Mitochondrial 10 kDa heat shock protein: what a nanobody needs at the N-terminal loop and neighbouring strands

The surface covered by this nanobody on the mitochondrial 10 kDa heat shock protein combined a positively charged loop near the N-terminus with a mostly hydrophobic patch of strands beside it, edged by a few acidic residues. The structures and the binding outcomes below were all computed from models of the two proteins together; none was measured.

Target sequence: MAAVKRFRPLLDRVLVQRLSPETKTKSGLVIPEKAQEKVNEAKVVAVGAGGRNKGGEVVPVSVTIGDTVLVPEYGGTKLKFDDEDYVLLRDGDILGTFNS

Starting nanobody sequence: QVQLQESGGGLVQAGGSLRLSCAASGSKSGFSIMGWYRQAPGKEREFVAGITIVGKTNYADSVKGRFTISRDNAKNTVYLQMNSLKPEDTAVYYCAVSTMFPPDLKALDEDDFDYWGQGTQVTVSS

The predicted pose of the binder on its target:
């Protein structure tokens, strides 16, 4: 049996998947990849248990699996699962959430 | 403490339909995977359907085309729409959830699920 990769972020890390950019106009005309807007919105797909503060307490991450969040344009560790791209970030690098 | 509560089971005649629901409470993190297993009397528990937070689905061959899994992420609830029911679908149905993100739904194992419900009985009469 081949080793099956399972992923669980450690500490205050958060795994996200950037939302897909538009690839076609409203009329169905294909937008070239070079002209596509960079999407800085992402879906949270996995979260760590939280980081530790100076007192040793676990501080849970600020986001929930399923949230749509605003992420930095660059940075984080890029991961590929099942031919799809994901980004691993620290909780503190996430800029905000669109869900309440 | 995560708690899972199945509902929607019951007795139905062959060819009928049921919709199972499973609401998850007690988690602030949410769940990356939600799914359904079933166990008929005298048989081992078997996979029925699974769905990820990004909407990818997988079904056991025995239920493809008849059952549909869906989830409502805002309610932490997973559903199983069961159509064209057969007597061999008679079983206790369990929902299960996980916070782990699997890269391949087809490689899921019971050990990949962190929490399990108590089950709801589905009985399909001939």
């Amino acid at each position: 049996m081949a080793a099956v990769k399972r992923f669980r972020p450690l500490l205050d890390r958060v795994l996200v998947q950037r939302l897909s950019p538009e690839t076609k106009t409203k009329s169905g005309l294909v937008i070239p990849e070079k002209a596509q807007e960079k999407v800085n919105e992402a879906k949270v797909v996995a979260v760590g248990a939280g980081g530790r503060n100076k007192g040793g307490e676990v501080v849970p991450v600020s986001v929930t699996i399923g949230d749509t969040v605003l992420v930095p344009e660059y940075g984080g560790t890029k991961l590929k699962f099942d031919d799809e791209d994901y980004v691993l970030l620290r909780d503190g690098d996430i800029l905000g959430t669109f869900n309440s | 403490q995560v708690q899972l509560q199945e509902s929607g089971g019951g007795l139905v005649q062959a060819g009928g339909s049921l919709r199972l629901s499973c609401a998850a409470s007690g988690s602030k993190s949410g769940f990356s995977i939600m799914g359904w297993y079933r166990q008929a009397p005298g048989k081992e528990r078997e996979f029925v359907a699974g769905i990820t937070i990004v909407g990818k689905t997988n079904y056991a061959d025995s239920v493809k085309g008849r059952f549909t899994i869906s989830r409502d992420n805002a309610k932490n609830t997973v559903y199983l729409q069961m159509n064209s029911l057969k007597p061999e679908d008679t079983a206790v149905y369990y929902c299960a959830v996980s916070t782990m993100f699997p890269p391949d739904l087809k490689a899921l194992d019971e050990d990949d699920f962190d929490y399990w419900g108590q089950g709801t009985q589905v009985t399909v009469s001939s």

Residues are counted sequentially along each chain, so the nanobody numbers do not follow an antibody scheme. In the starting model, CDR3 did most of the work. Its Phe101 sat against target Leu15, Val45 and Tyr86 and paired backbone to backbone with target Phe7, while Asp112 and Asp114 formed salt bridges with target Arg6 and Arg8. CDR1 lay along target Val45, Thr64 and Ile65. CDR2 added Ile53 on the hydrophobic patch and Lys56 beside target Asp82 and Glu84.

Upon asparagine in place of Ile53 together with glycine in place of Lys56, the complex with the target was predicted to form far less readily, and the parent sequence was kept. Both residues belong to CDR2. Ile53 had rested on target Val45, Ile65 and Gly66, and Lys56 had paired with the acidic Asp82 and Glu84. The model found no dependable placement for the variant, so its new contacts are unknown. Glycine has no charge to offer the two acids, which may have contributed, but the two mutations cannot be separated.

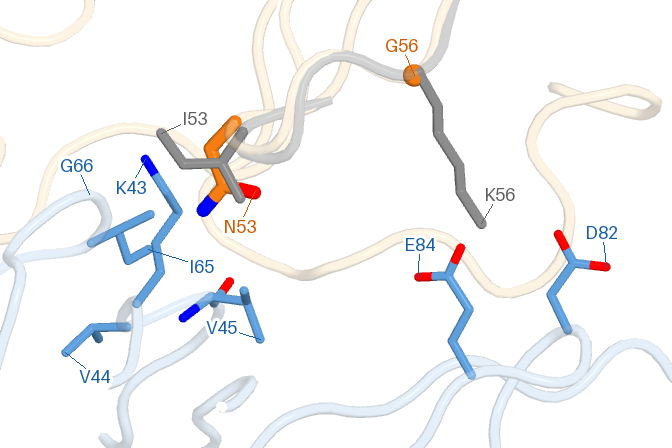
Asparagine in place of Ile53 and glycine in place of Lys56, laid onto the earlier design's pose, with the old side chains in gray, the new ones in orange and target residues including Val45, Ile65, Asp82 and Glu84 in blue. Only one of the repeated predictions is pictured each time, with dashes for its possible hydrogen bonds; the discussion ignores those that don't recur across predictions.

Tyrosine in place of Ser32 with methionine in place of Phe101 was predicted to be strongly unfavorable for binding, so neither mutation was carried forward. In CDR1, the Ser32 side chain had hydrogen-bonded to the backbone of target Val45. In CDR3, Phe101 had filled the contact with Leu15, Val45 and Tyr86. No reliable arrangement emerged for the variant. Methionine is hydrophobic but lacks an aromatic ring, a possible handicap beside Tyr86, though the tyrosine may equally have been at fault.

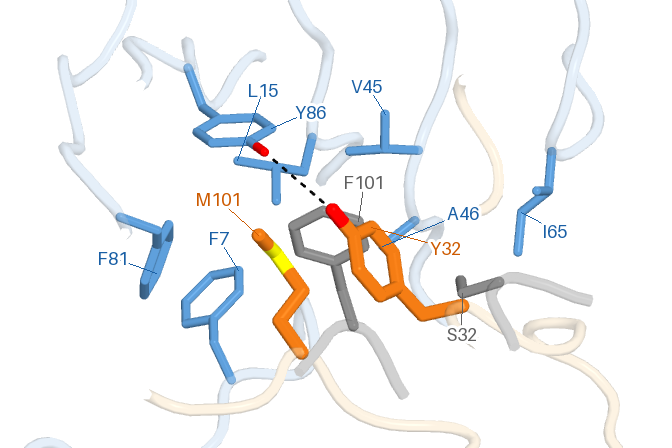
Tyrosine in place of Ser32 and methionine in place of Phe101, with target residues including Phe7, Leu15, Val45 and Tyr86.

Entry glutamate in place of Asp112 — predicted effect: neutral for binding. The parent sequence stayed as it was. This CDR3 position faces target Arg6, and glutamate kept the salt bridge there while also packing against the arginine. Elsewhere, the salt bridge between the nanobody's Asp114 and target Arg8 disappeared. The retained negative charge probably explains why so little changed overall.

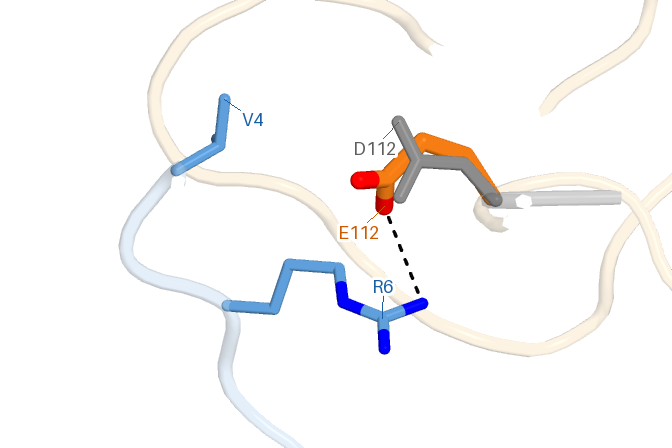
Glutamate in place of Asp112, with target residues Val4 and Arg6.

Per the model, binding after leucine in place of Ser32, relative to the parent sequence, moved sharply downward, and serine was retained. This variant tested the CDR1 position alone. Leucine cannot make the side-chain hydrogen bond that serine had formed to the backbone of target Val45, and that loss of polarity is a likely reason. The modelled complex was too uncertain to show what leucine touched instead.

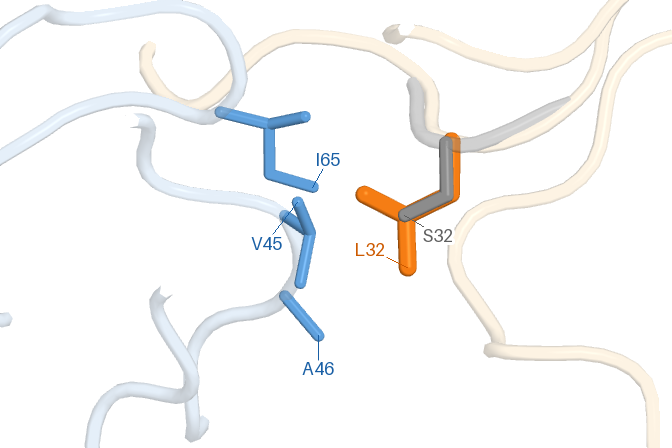
Leucine in place of Ser32, laid onto the earlier design's pose, with target residues Val45, Ala46 and Ile65.

Upon valine in place of Gly30, the complex was predicted to form much less readily, and the parent sequence again stood. Gly30 lies in CDR1 between residues that bond to the target, yet it had only grazed Thr64 and Ile65 itself. The variant had no trustworthy placement. With so little contact to lose, the added bulk of valine is the more plausible problem.

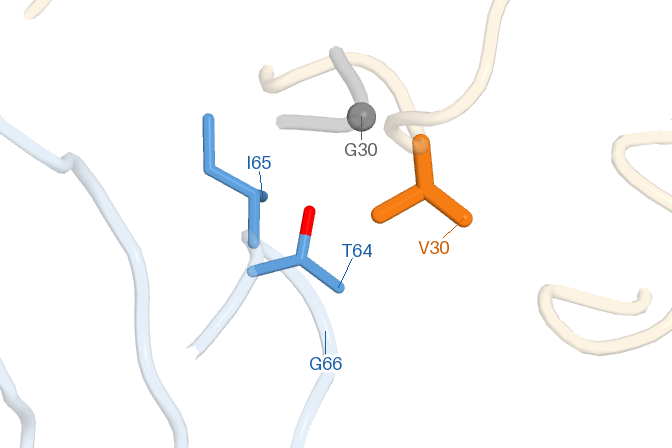
Valine in place of Gly30, with target residues Thr64, Ile65 and Gly66.

Glycine in place of Phe101 with isoleucine in place of Ala107 was predicted to be strongly unfavorable for binding, and the pair was dropped. Both positions are in CDR3. Phe101 had covered target Leu15, Val45 and Tyr86; Ala107 had packed on Val4 and used its backbone to hydrogen-bond to Arg6. The model could not settle the new complex. Glycine leaves no side chain to cover the hydrophobic patch, a probable cost, but the share owed to isoleucine is unknown.

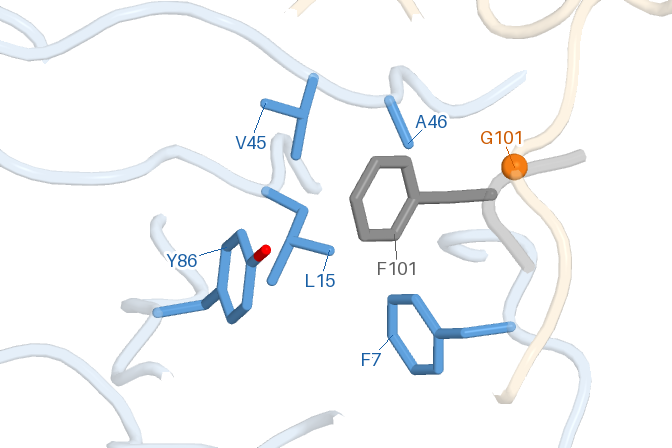
Glycine in place of Phe101, laid onto the earlier design's pose, with target residues including Phe7, Leu15, Val45 and Tyr86.

Entry arginine in place of Lys28 and arginine in place of Ser29 — predicted effect: favorable for binding. Both CDR1 mutations were carried forward, making this variant the parent sequence. The backbone bonds at these positions, to target Thr64 and Ile65, were kept. Arg28 added packing on Pro60 and a side-chain hydrogen bond to the backbone of Val61. Arg29 bonded in the same way to Val47 and packed on Val47 and Ala49. In CDR3, Phe101 also gained contact with Phe81. Longer polar side chains reaching more of the target would fit the improvement, though the two arginines were not tested apart.

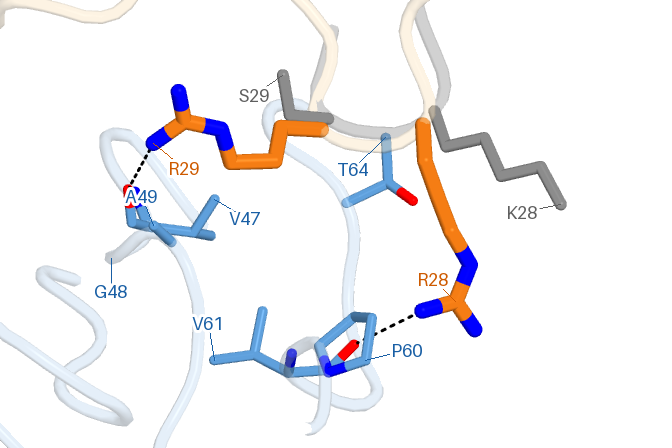
Arginine in place of Lys28 and of Ser29, with target residues including Val47, Ala49, Pro60, Val61 and Thr64.

Per the model, binding after proline in place of Asp109 and asparagine in place of Asp114, relative to the parent sequence, moved downward, and the parent was unchanged. Asp109 had only skimmed target Arg6, and proline only skimmed Val4. Asp114 had held a salt bridge with Arg8, whereas asparagine kept no lasting contact. Arg28 lost its backbone bond to Thr64 and Arg29 its contacts with Val47; new packing by Lys56 on Glu84 and by Thr99 on Ile65 did not make up for this. Asparagine's missing charge is a likely part of the cost, but the mutations came as a pair.

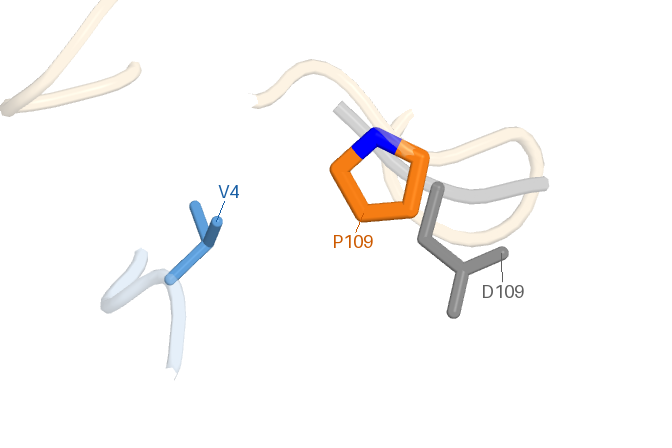
Proline in place of Asp109, with target residue Val4.

Upon leucine in place of Arg28, Arg29 and Thr99, plus arginine in place of Phe101, the complex was predicted to form far less readily. All four were set aside. The CDR1 arginines had been bonded along target Val47, Val61, Thr64 and Ile65, Thr99 had hydrogen-bonded to Arg8, and Phe101 had occupied the hydrophobic patch. No firm placement resulted. Arginine at 101 would set a positive charge against a largely hydrophobic surface, a plausible penalty, but four simultaneous mutations prevent any firm assignment.

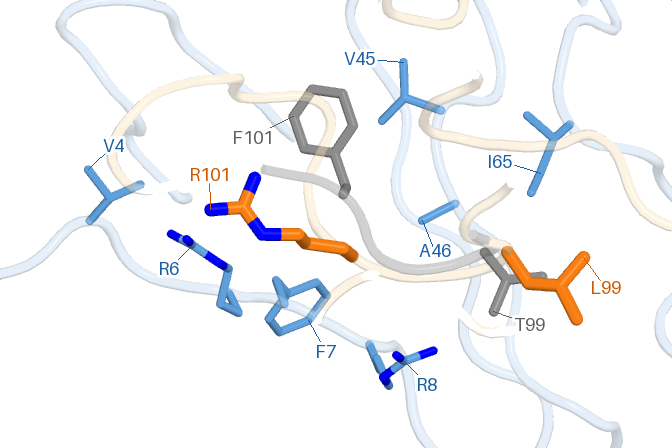
Leucine in place of Thr99 and arginine in place of Phe101, laid onto the earlier design's pose, with target residues including Phe7, Arg8 and Val45.

Tyrosine in place of Thr99 was predicted to be strongly unfavorable for binding, and threonine remained in the parent sequence. Thr99 is in CDR3 and had hydrogen-bonded to target Arg8. Tyrosine also carries a hydroxyl group, so lost polarity is not an obvious explanation; its larger size may have been poorly accommodated in this parent. The interface was not resolved well enough to check.

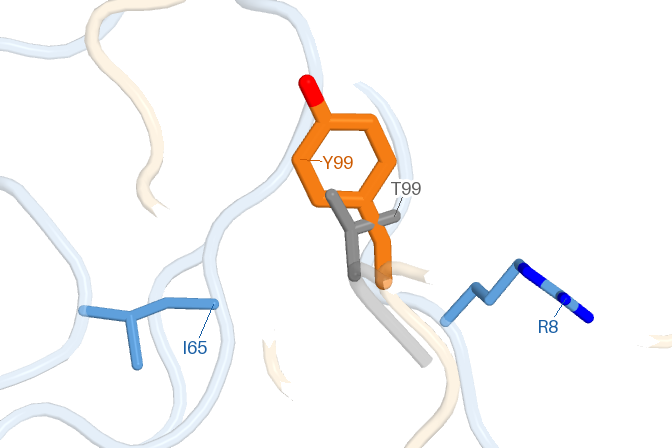
Tyrosine in place of Thr99, with target residues Arg8 and Ile65.

Entry leucine in place of Arg29 and glutamine in place of Val54 — predicted effect: strongly unfavorable for binding. The parent sequence held. Arg29 had bonded through its side chain to the backbone of target Val47 and packed on Val47 and Ala49. Val54, in CDR2, had made only passing contact with Gln17, Lys43 and Val45. The model gave no clear new interface. Leucine cannot replace arginine's polar bond, which probably hurt, although the effect of glutamine was not isolated.

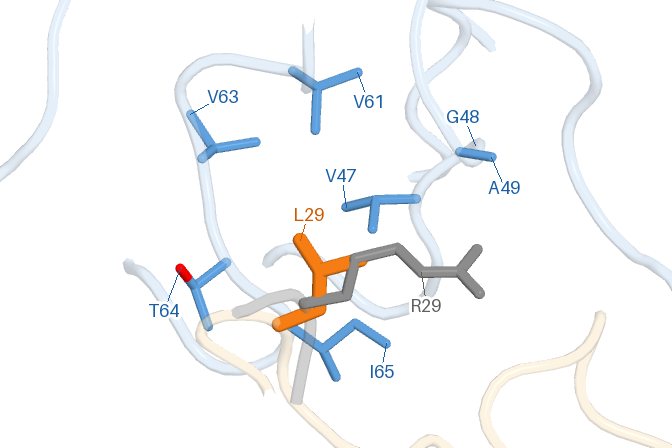
Leucine in place of Arg29, laid onto the earlier design's pose, with target residues including Val47, Ala49, Val61 and Ile65.

Per the model, binding after leucine in place of Pro102, relative to the parent sequence, moved sharply upward, and leucine became part of the parent. Pro102 sits in CDR3 beside Phe101 and had made no lasting contact with the target. Leucine packed on target Val4 and Arg6. Next to it, Phe101 gained packing on Phe7, and Pro103 exchanged contact with Lys5 for contact with Asp82. As this was a single mutation, the gain belongs to it, most likely through the added hydrophobic contact.

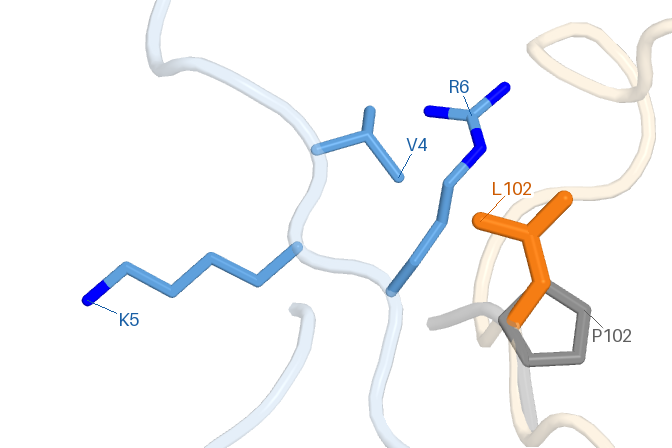
Leucine in place of Pro102, with target residues Val4, Lys5 and Arg6.

Upon glutamate in place of Asp112, now tried in the improved parent, the complex was predicted to form less readily, and aspartate stayed. Glutamate preserved every contact listed for aspartate: packing and a salt bridge with target Arg6, and a backbone hydrogen bond to Arg8. The recorded loss was in CDR2, where Lys56 no longer formed its salt bridge with Glu84. The contacts do not show why a change at 112 would affect Lys56, so the cause remains open.

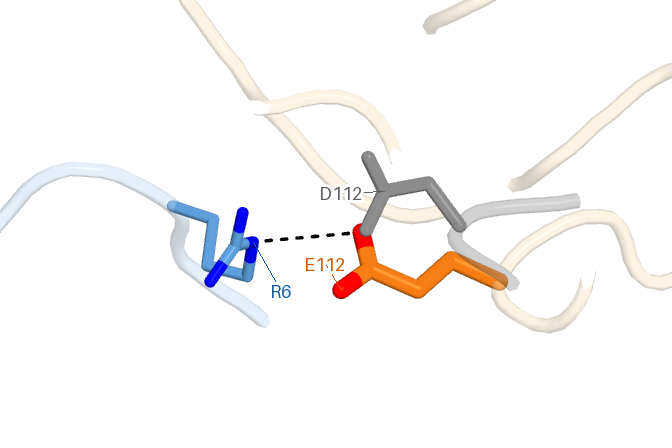
Glutamate in place of Asp112, with target residue Arg6.

Glutamate in place of Asp104 with phenylalanine in place of Leu108 was predicted to be unfavorable for binding, and neither was adopted. In CDR3, Asp104 had packed on target Val4; glutamate instead lay against Asp82, another negative charge. Leu108 had lightly met Arg6, but phenylalanine held no stable contact. Leu102 lost Val4, Pro103 lost Asp82, and Ala107 lost its backbone bond to Arg6. Repulsion between Glu104 and Asp82 is a reasonable suspect, without clearing phenylalanine.

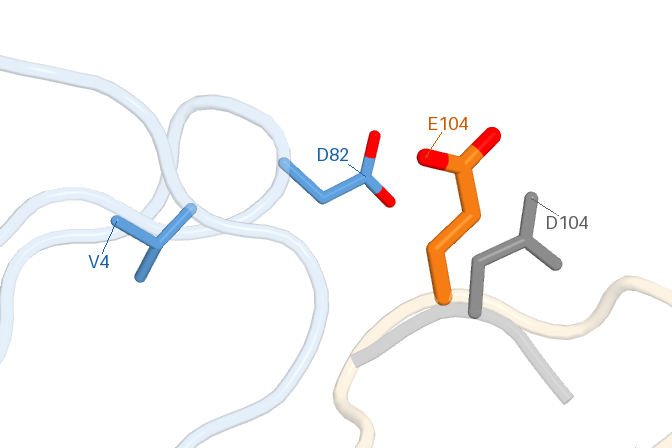
Glutamate in place of Asp104, with target residues Val4 and Asp82.

Entry tryptophan in place of Phe31, glutamine in place of Pro103, isoleucine in place of Asp104 and serine in place of Asp112 — predicted effect: strongly unfavorable for binding. The parent sequence was left intact. Phe31, in CDR1, had only brushed Ile65. The other three are in CDR3: Pro103 had packed on Val4, Phe81 and Asp82, Asp104 on Val4, and Asp112 had paired with Arg6. The variant's binding position was unclear. Serine has no negative charge for Arg6, one likely cost among four untested separately.

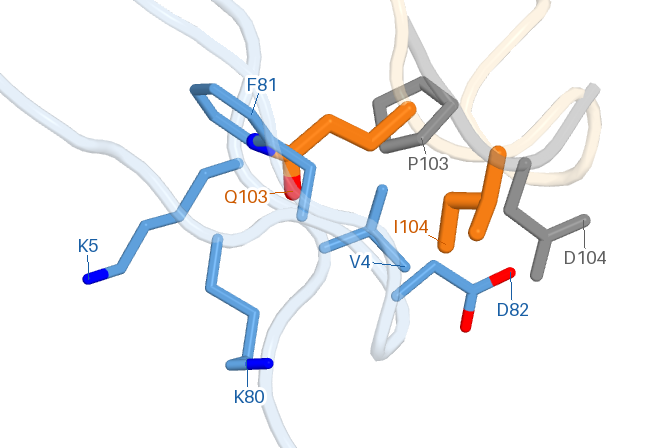
Glutamine in place of Pro103 and isoleucine in place of Asp104, laid onto the earlier design's pose, with target residues including Val4, Phe81 and Asp82.

Per the model, binding after alanine in place of Ser32 and aspartate in place of Ala107, relative to the parent sequence, moved downward, so both were discarded. Alanine had no side-chain hydrogen bond for the backbone of target Val45 and only lightly met Val45 and Ile65. Asp107 kept the backbone bond to Arg6 but lost packing on Val4, as did nearby Asp104. The missing serine bond probably mattered, though the pair leaves the shares unresolved.

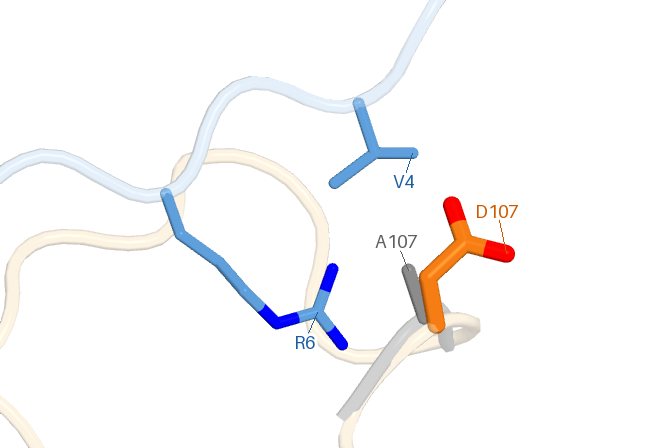
Aspartate in place of Ala107, with target residues Val4 and Arg6.

Upon valine in place of Ile53, tyrosine in place of Thr99, arginine in place of Asp109 and glutamate in place of Asp112, the complex was predicted to form more readily, and all four entered the parent sequence. Val53 kept target Val45 and Ile65 but gave up Gly66. Tyr99 only lightly met Arg8 and Ala46, without threonine's bond to Arg8. Arg109 came near Arg6, a like charge, while Glu112 retained its contacts with Arg6 and Arg8. Elsewhere, Arg29 gained a side-chain hydrogen bond to the backbone of Gly48, and Asp104 lost Val4. These mixed changes do not clearly explain the gain, and no single mutation can claim it.

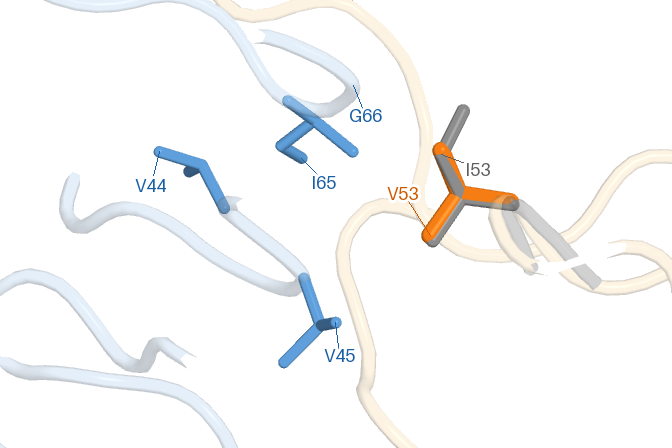
Valine in place of Ile53, with target residues Val44, Val45, Ile65 and Gly66.

This variant was the overall best, with predicted binding far better than that of the starting nanobody.

Final nanobody sequence: QVQLQESGGGLVQAGGSLRLSCAASGSRRGFSIMGWYRQAPGKEREFVAGITVVGKTNYADSVKGRFTISRDNAKNTVYLQMNSLKPEDTAVYYCAVSYMFLPDLKALREDEFDYWGQGTQVTVSS

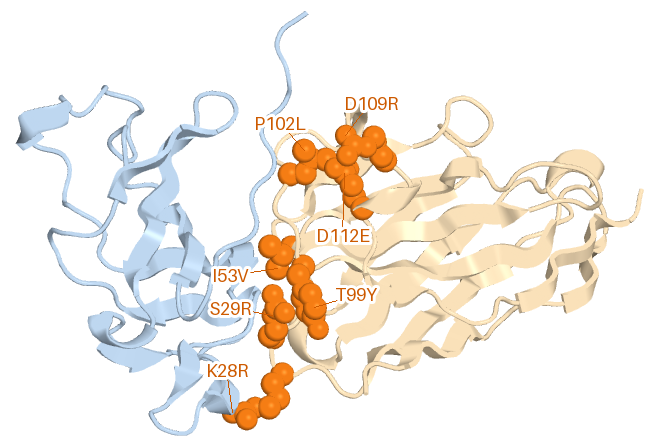
The whole final complex, with the target in pale blue, the nanobody in pale orange and the side chains that differ from the start as orange spheres.

For this target, the predictions favored a CDR3 that covers the hydrophobic patch and answers the positive charges of the N-terminal loop. Phenylalanine at 101 was the central hydrophobic contact; methionine, glycine and arginine there all appeared in much weaker variants, though never alone. Leucine at 102 had the clearest support, because it was tested singly and beat proline by a wide margin.

In CDR1, the predictions favored small residues at 30 and 32, with serine at 32 for its bond to the Val45 backbone. Valine at 30 and leucine at 32 each failed badly alone. Arginines at 28 and 29 helped as a pair, and variants replacing one or both with leucine did much worse, always alongside other mutations. In CDR2, an aliphatic side chain at 53 suited Val45 and Ile65, with valine acceptable in the best design. Lysine at 56 matched the acidic edge of the target, but the evidence against losing it came only from a paired change.

Acidic residues at 112 and 114 suited Arg6 and Arg8. Glutamate at 112 was neutral, then unfavorable, then part of a favorable group, so the choice between the two acids depended on the surrounding sequence. Tyrosine at 99 likewise failed alone but was accepted later in a changed parent. Arginine at 109 was tolerated in that same group despite facing Arg6, which is not evidence that a positive charge helps there.

The predictions advise against bulk at 30, loss of the serine at 32, and polar or charged replacements on the hydrophobic patch. More tentatively, they also advise against extending the acid at 104 towards Asp82 and against replacing alanine at 107, since those changes were only seen in company.